Q: The target is a Tlde1 domain-containing protein from Gammaproteobacteria.

Target sequence: MRLIFSIQKQKLIITTPAWAAVLNATSGRDKCMNNSSEECLSQSWHGPIPIGEYFINPRELSDPNIFGDILRNFRPDSPGDWGSFRIRIHAKEDTETHGRDNFFLHGGSVEGSAGCIDVGGGLFGSQHLNNLLTAIRMSKHAIDLEVISE

Starting minibinder: DEEKKKFKKEIKKYYEELEKLELSKFTRHILRRFFIYLKTTDSTVEQGKNSFKSFLKVLEELKND

Modelled complex:
């Protein structure tokens, strides 16, 4: 399984051995929201997640609403209640983070920190999000995440 | 196994045809990364075909950007 996030396109691309999908996603705050300029990427509290190579550890997935997620597999047309989830994003050694840390991939309507990837609601959101969470839970290895400008 | 090798050869030919299209830098990058992933992943031929089929839908959606 592999993830690619484009800051300017506002897309999270999901590739698995059996399927691929795209989710709408955002990173950054205020004037730096979805802004991959060098000025924004260096800002700890406003900049989006920096461009580079990252990974997530499936065992670090925090999903306090797991029963809601299971029920949505049976009712995929339930929009708007995605279940909150959070997983830490780890920078690989050669990724320039400008001394920044505490990056997370998270979902739901709760506003995250500027350096998080927030997977918000699209028309395909609940089904693709549930499939993403299932794929993360089933993964036995670290999942690569590439962050690109466009 | 021979079935997987044949499938991966077929996917490579299809990738070469897609590379001939006028694609944005973003779409071309996603296409290249998908092909690398599909070539290196351990999946059944049926899984790989389904992944590729759904990826074509992803490409269609990305053309709107």
């Amino acid at each position: 399984m592999r993830l690619i996030f484009s800051i300017q396109k506002q897309k999270l691309i999901i590739t698995t051995p059996a399927w691929a999908a795209v989710l709408n996603a955002t990173s950054g705050r205020d004037k730096c929201m979805n802004n991959s300029s060098e000025e924004c990427l260096s800002q700890s509290w406003h900049g989006p997640i920096p461009i580079g190579e990252y990974f997530i550890n499936p065992r670090e997935l925090s999903d306090p609403n797991i029963f809601g997620d299971i029920l949505r597999n049976f009712r995929p047309d339930s929009p708007g209640d995605w279940g909150s989830f959070r997983i830490r994003i780890h920078a690989k050694e050669d990724t320039e983070t400008h001394g920044r840390d505490n990056f997370f991939l998270h979902g739901g309507s709760v506003e995250g920190s500027a350096g998080c990837i927030d997977v918000g609601g699209g028309l395909f959101g609940s089904q693709h999000l549930n499939n993403l969470l299932t794929a993360i839970r089933m993964s036995k290895h670290a999942i690569d995440l590439e962050v690109i400008s466009e | 196994d021979e079935e997987k090798k044949k499938f991966k050869k077929e996917i490579k030919k299809y990738y070469e045809e897609l590379e001939k299209l006028e694609l944005s830098k973003f779409t071309r990058h996603i296409l290249r990364r998908f092909f690398i992933y599909l070539k290196t992943t351990d999946s059944t031929v049926e899984q790989g075909k389904n992944s590729f089929k759904s990826f074509l839908k992803v490409l269609e959606e990305l053309k709107n950007d």

A: All structures and outcomes here are computed, not measured.

Q: The binder's H29 hydrogen-bonds to target E146 and rests against I148. What does H29Y do?

A: It is expected to enhance affinity, and this variant becomes the baseline. Tyrosine keeps both contacts and also packs against E146, so the larger ring probably covers more surface without giving up the hydrogen bond.

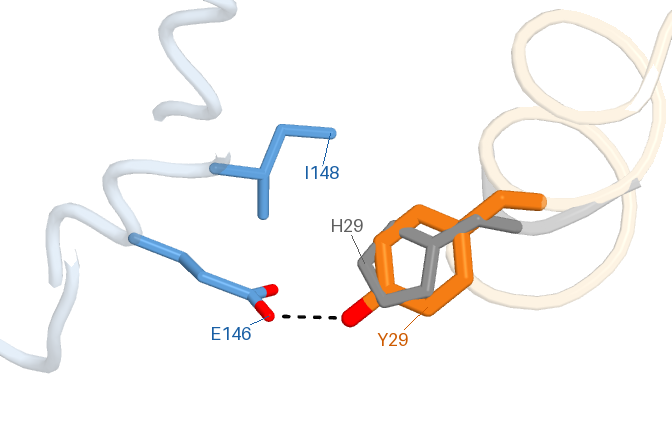
H29Y beside target E146 and I148, with the old side chain gray, the new one orange and target residues blue. Each close-up shows one of several predicted models, with close polar atoms joined by dashes; the description keeps to bonds found in a majority of the models.

Q: Binder R33 touches target I4 and lies near the like-charged R2, while binder V58 contacts target A20, A21 and V22. What about R33Y with V58W?

A: The pair is far less likely to bind, by the model, which finds no reliable placement for it. Either bulky ring might crowd the interface, but their effects can't be separated.

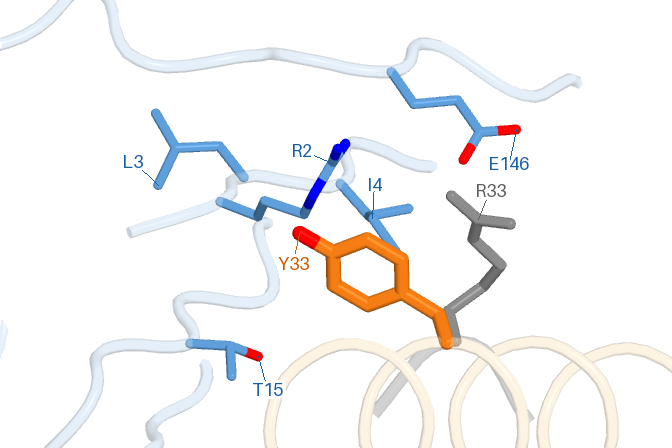
R33Y, overlaid on the earlier pose, with target R2, L3, I4, T15 and E146.

Q: Q47, in the binder's third helix, leans on target A18. How does Q47E fare?

A: Predicted affinity is about the same, so the baseline stays. Glutamate is similar in shape and still touches A18, and its charge seems to matter little here.

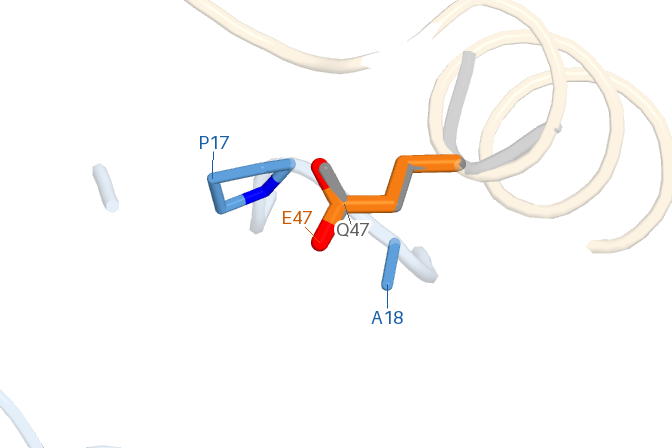
Q47E with target P17 and A18.

Q: Binder N50 only grazes target A18, and V58 sits on the target's A20 to V22 stretch. What follows from N50T plus V58I?

A: Together they are expected to reduce affinity sharply. T50 now packs against A18, and I58 keeps valine's partners. Elsewhere, binder L62 gains target K11, but binder F26 loses target K11 and I13, and binder E61 loses target V22. The binder may sit differently, through either swap.

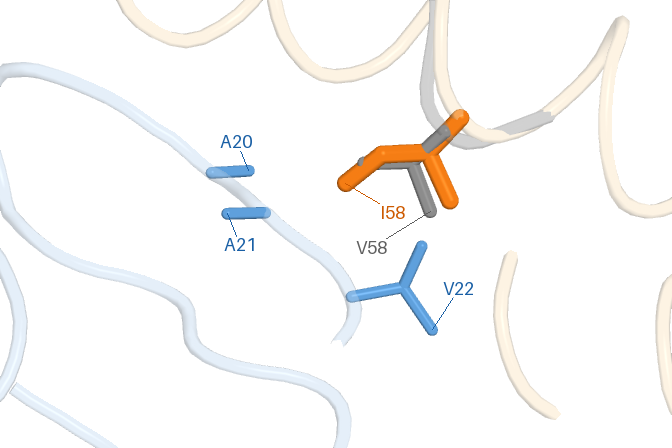
V58I with target A20, A21 and V22.

Q: Binder L62 rests on target I13. Suppose L62Y joins Q47E, at the contact with target A18?

A: Binding becomes much less likely, by the model, and no dependable pose emerges. Since Q47E alone was neutral, L62Y is the likelier cause. Tyrosine may be too large or polar for leucine's place.

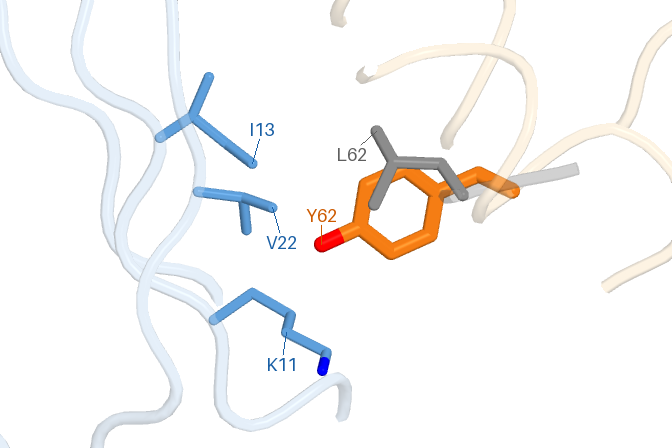
L62Y with target K11, I13 and V22.

Q: And V58I alone, where valine meets target A20, A21 and V22?

A: That is expected to reduce affinity, though less than with N50T. Isoleucine touches the same residues, yet binder F26 again loses target K11 and I13, and binder S54 loses target W19. The spot seems so snug that one extra carbon shifts the binder.

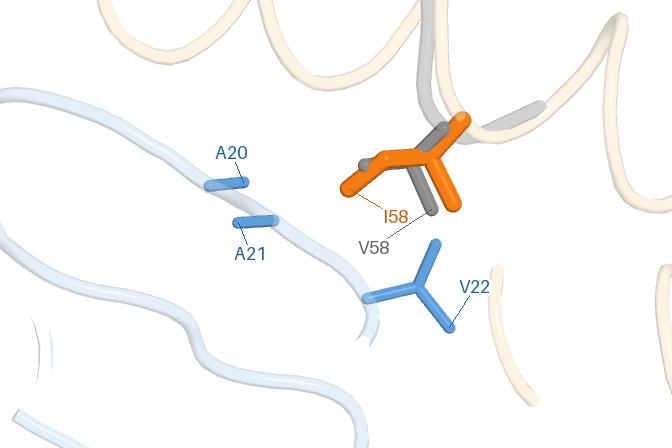
V58I with target A20, A21 and V22.

Q: In the binder's second helix, F34 touches target T15. Binder Y37 contacts target M1, R2, T15, T16 and P17, and hydrogen-bonds to M1's backbone. What do F34W and Y37F bring?

A: This variant is more likely to bind, by the model, and both swaps carry forward. F37 keeps all five neighbors without the hydrogen bond, suggesting that the ring matters more than the hydroxyl. W34 only brushes T15 and A20. Binder S43 gains a hydrogen bond to target P17's backbone, while binder S51 loses one to target T16, plus its contact with W19. These contacts don't clearly explain the gain or single out either swap.

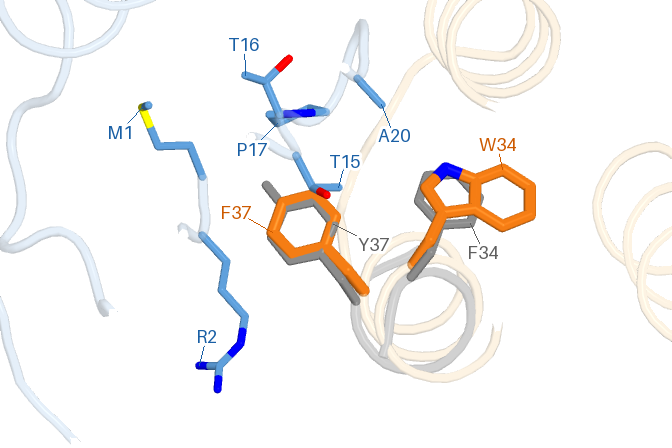
Y37F and F34W with target M1, R2, T15, T16, P17 and A20.

Q: Binder Y29 engages target E146 and I148, and the binder's loop residue S43 touches and hydrogen-bonds to target P17. What happens with Y29R and S43F?

A: They are expected to reduce affinity greatly. R29 merely skims I148 and E150, F43 hardly reaches P17, and both hydrogen bonds vanish. Either loss could matter, and a new salt bridge from binder R33 to target E146 does not appear to compensate.

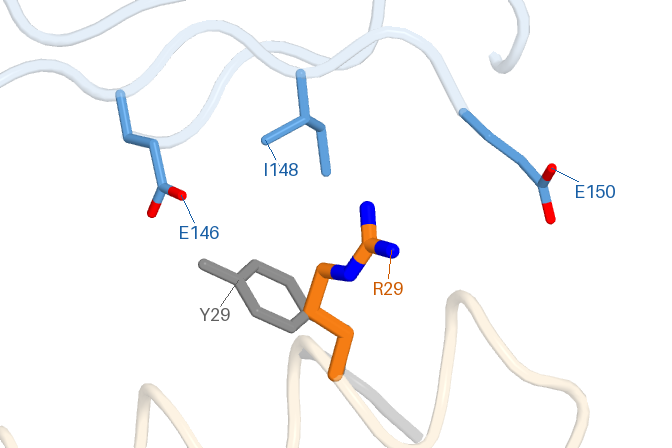
Y29R with target E146, I148 and E150.

Q: What if V58E replaces the valine lying over target A20, A21 and V22?

A: The variant is far less likely to bind, by the model, and its position is uncertain. Glutamate is longer and charged, and burying it against these nonpolar residues would probably cost it the water that stabilizes it.

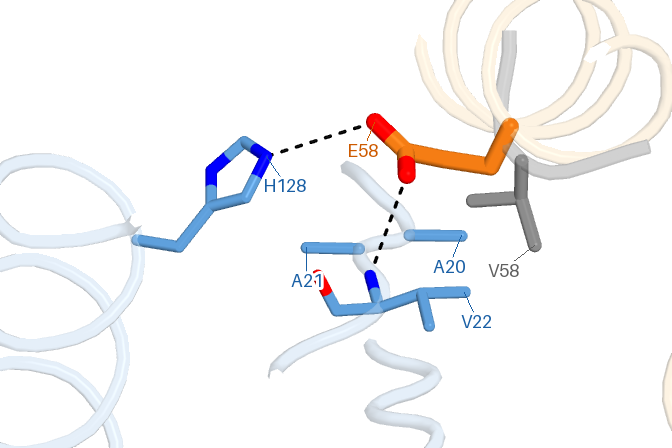
V58E with target A20, A21, V22 and H128.

Q: Binder I30 sits on target I4 and I13, and binder F37 spans target M1, R2 and T15 to P17. How do I30L and F37L compare?

A: Expected affinity falls steeply. L30 keeps both isoleucine contacts, but L37 reaches only T15 and T16, and binder S43 loses its hydrogen bond to P17. Losing the broad ring is a plausible cause, despite new hydrogen bonds from binder N50 and S51, though I30L may contribute.

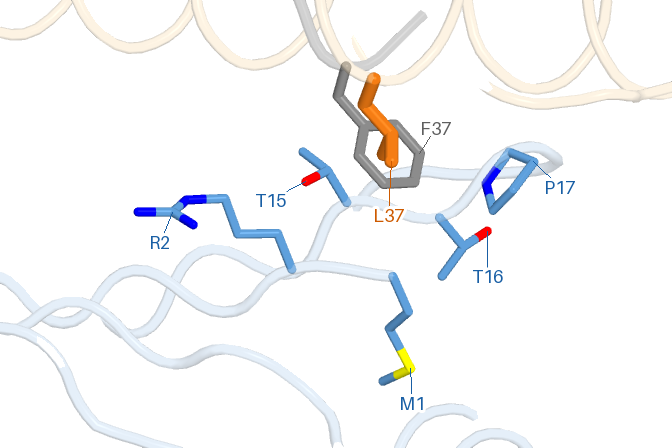
F37L with target M1, R2, T15, T16 and P17.

Q: Binder K25 touches E150, the target's last residue. What does K25R change?

A: Predicted affinity is essentially unchanged, and lysine stays. Arginine makes no lasting target contact, which suggests the original one contributes little.

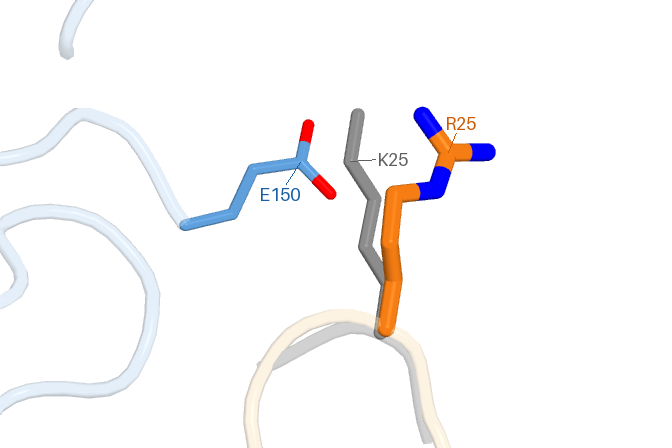
K25R with target E150.

Q: R33D reverses the binder's charge beside target R2 and I4. What is the result?

A: It is about as likely to bind, by the model, and is not kept. Aspartate packs against both and forms a salt bridge with R2, but now lies near the negative target E146. Between opposite charges, one repulsion may simply replace another.

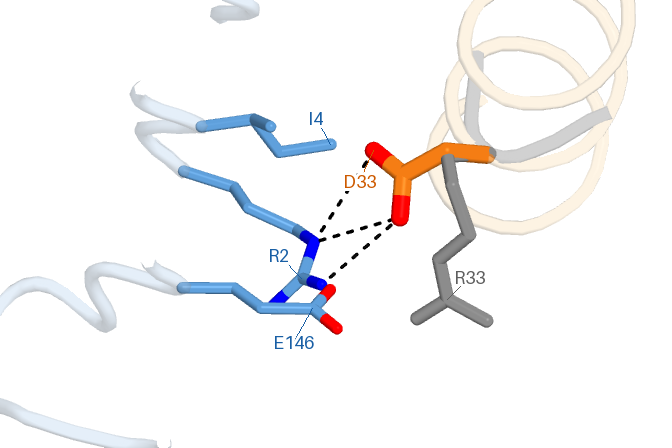
R33D with target R2, I4 and E146.

Q: Binder F26 contacts target S6, K9, K11, I13, I148 and E150, with a backbone hydrogen bond to E150. What about F26W, along with F37V at the target's M1, R2 and T15 to P17 patch?

A: The combination is expected to reduce affinity substantially. W26 keeps its neighbors but loses the hydrogen bond, and V37 touches only T15. As with leucine, a smaller residue at 37 leaves much of the patch uncovered, though tryptophan may share responsibility.

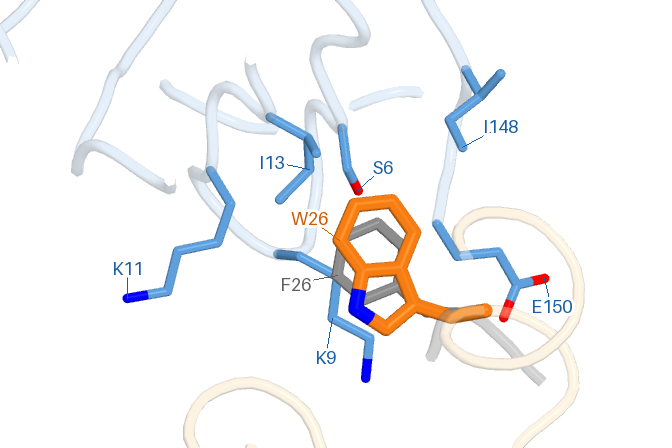
F26W with target S6, K9, K11, I13, I148 and E150.

Q: Binder I30 covers target I4 and I13, and binder F55 meets target A20. How do I30V and F55V fare?

A: This design is much less likely to bind, by the model. V30 loses I4, V55 still touches A20, and binder S43 no longer packs against target P17. Shrinking two hydrophobic side chains probably loosens the fit, but their shares are unknown.

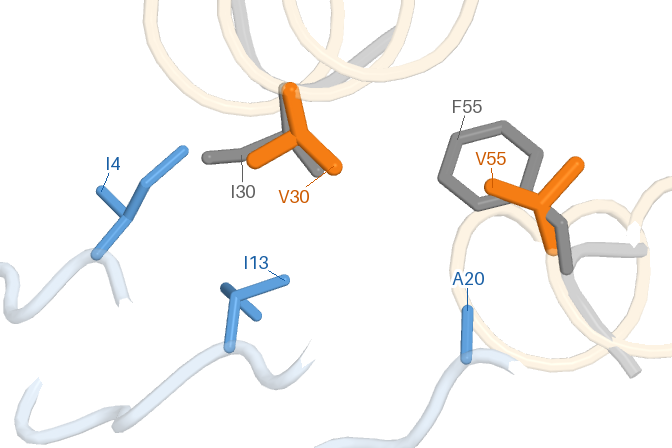
I30V and F55V with target I4, I13 and A20.

Q: Binder S54 touches target W19 and hydrogen-bonds to A20's backbone, while binder D65 forms a salt bridge with target K11. What do S54T and D65L do?

A: They are expected to enhance affinity, and both enter the baseline. Threonine keeps serine's contacts while adding a methyl group, and leucine packs against K11, perhaps along its hydrocarbon stem. Binder N50 gains a hydrogen bond to target A18's backbone, although binder F26 loses target I13 and binder V58 loses target V22. Neither swap can be credited alone.

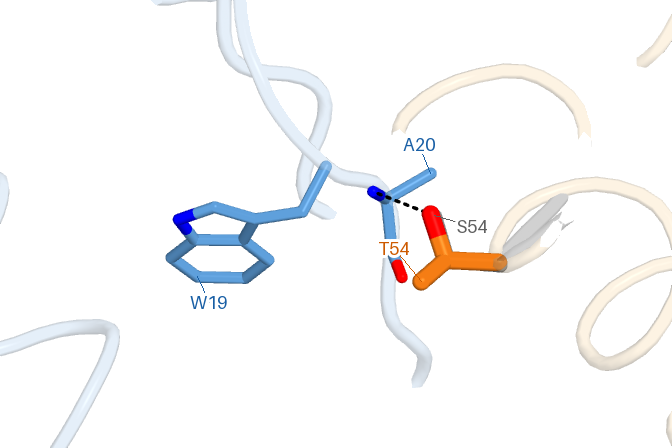
S54T with target W19 and A20.

Q: Binder V58 now rests on target A20 and A21, and binder L65 on target K11. What of V58W with L65Q?

A: Binding is far less likely, by the model, with no trustworthy pose. Tryptophan at 58 fits the pattern of larger residues faring poorly there, but it never appears alone, and L65Q could also matter.

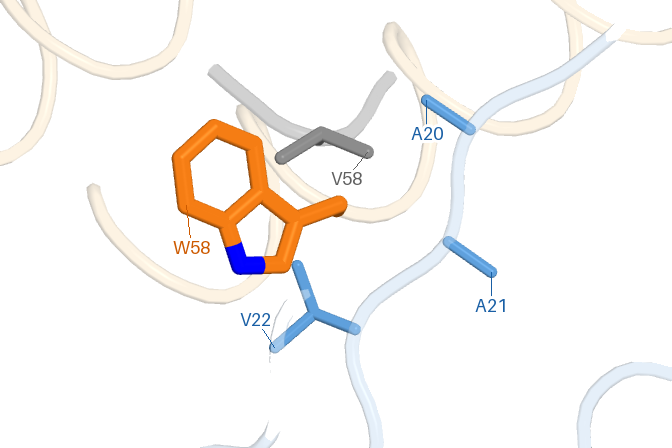
V58W with target A20, A21 and V22.

Q: Binder S51 nestles against target A18, and their backbones share a hydrogen bond. What does S51N do?

A: It is expected to reduce affinity drastically, and the model cannot settle on an arrangement. Where the backbones come this close, there is probably no room for asparagine.

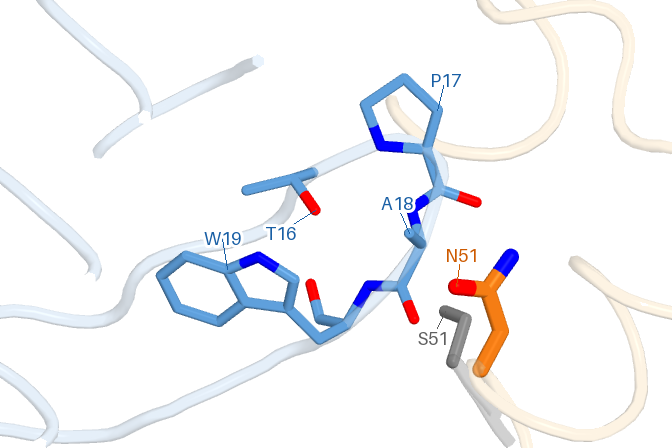
S51N, overlaid on the earlier pose, with target T16, P17, A18 and W19.

Q: Binder F26 now contacts target S6, K9, I148 and E150, and binder R33 remains by target R2 and I4. What about F26I with R33K?

A: The variant is much less likely to bind, by the model. I26 loses S6 and K9, while K33 reproduces arginine's contacts. Since position 33 tolerates even aspartate, the change at 26 is the stronger suspect.

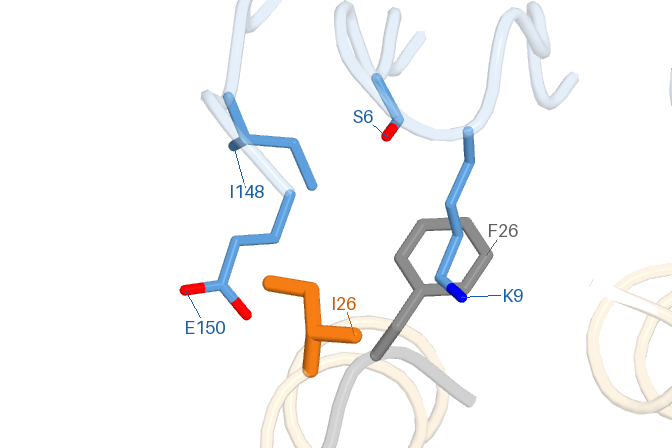
F26I with target S6, K9, I148 and E150.

Q: Which design comes out best overall?

A: The one carrying H29Y, F34W, Y37F, S54T and D65L. It is far more likely to bind than the start, by the model, and its interface is confidently predicted.

Final sequence: DEEKKKFKKEIKKYYEELEKLELSKFTRYILRRWFIFLKTTDSTVEQGKNSFKTFLKVLEELKNL

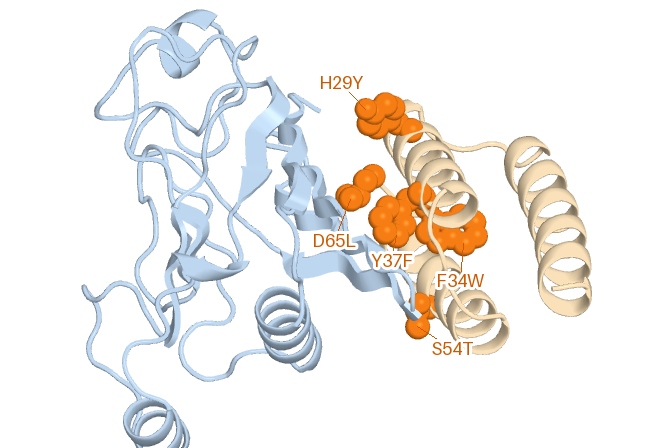
The final complex, with the target pale blue, the binder pale orange and side chains that differ from the start as orange spheres.

Q: What does this target want from a binder?

A: The predictions favor two helices lying across its strands. On the binder's second helix, they favor phenylalanine at 26 against target S6, K9 and I148, tyrosine at 29 hydrogen-bonding to target E146, isoleucine at 30 over target I4 and I13, and an aromatic ring at 37 spanning target M1, R2 and T15 to P17.

On the third helix, they favor small residues along the target's A18 to V22 strand: serine at 51, a hydroxyl at 54 for the backbone of A20, and valine at 58. Phenylalanine at 55 and leucine at 62 supply hydrophobic cover, and leucine at 65 can take the salt bridge's place at target K11. The evidence for 26, 30, 37, 54, 55, 62 and 65 comes from paired swaps, so it is less certain.

The predictions argue against added bulk at 51 or 58, a charge at 58, and probably tyrosine at 62 or smaller side chains at 26 and 37. K25R, R33D and Q47E make little predicted difference, so fit appears to count for more here than added charge pairing.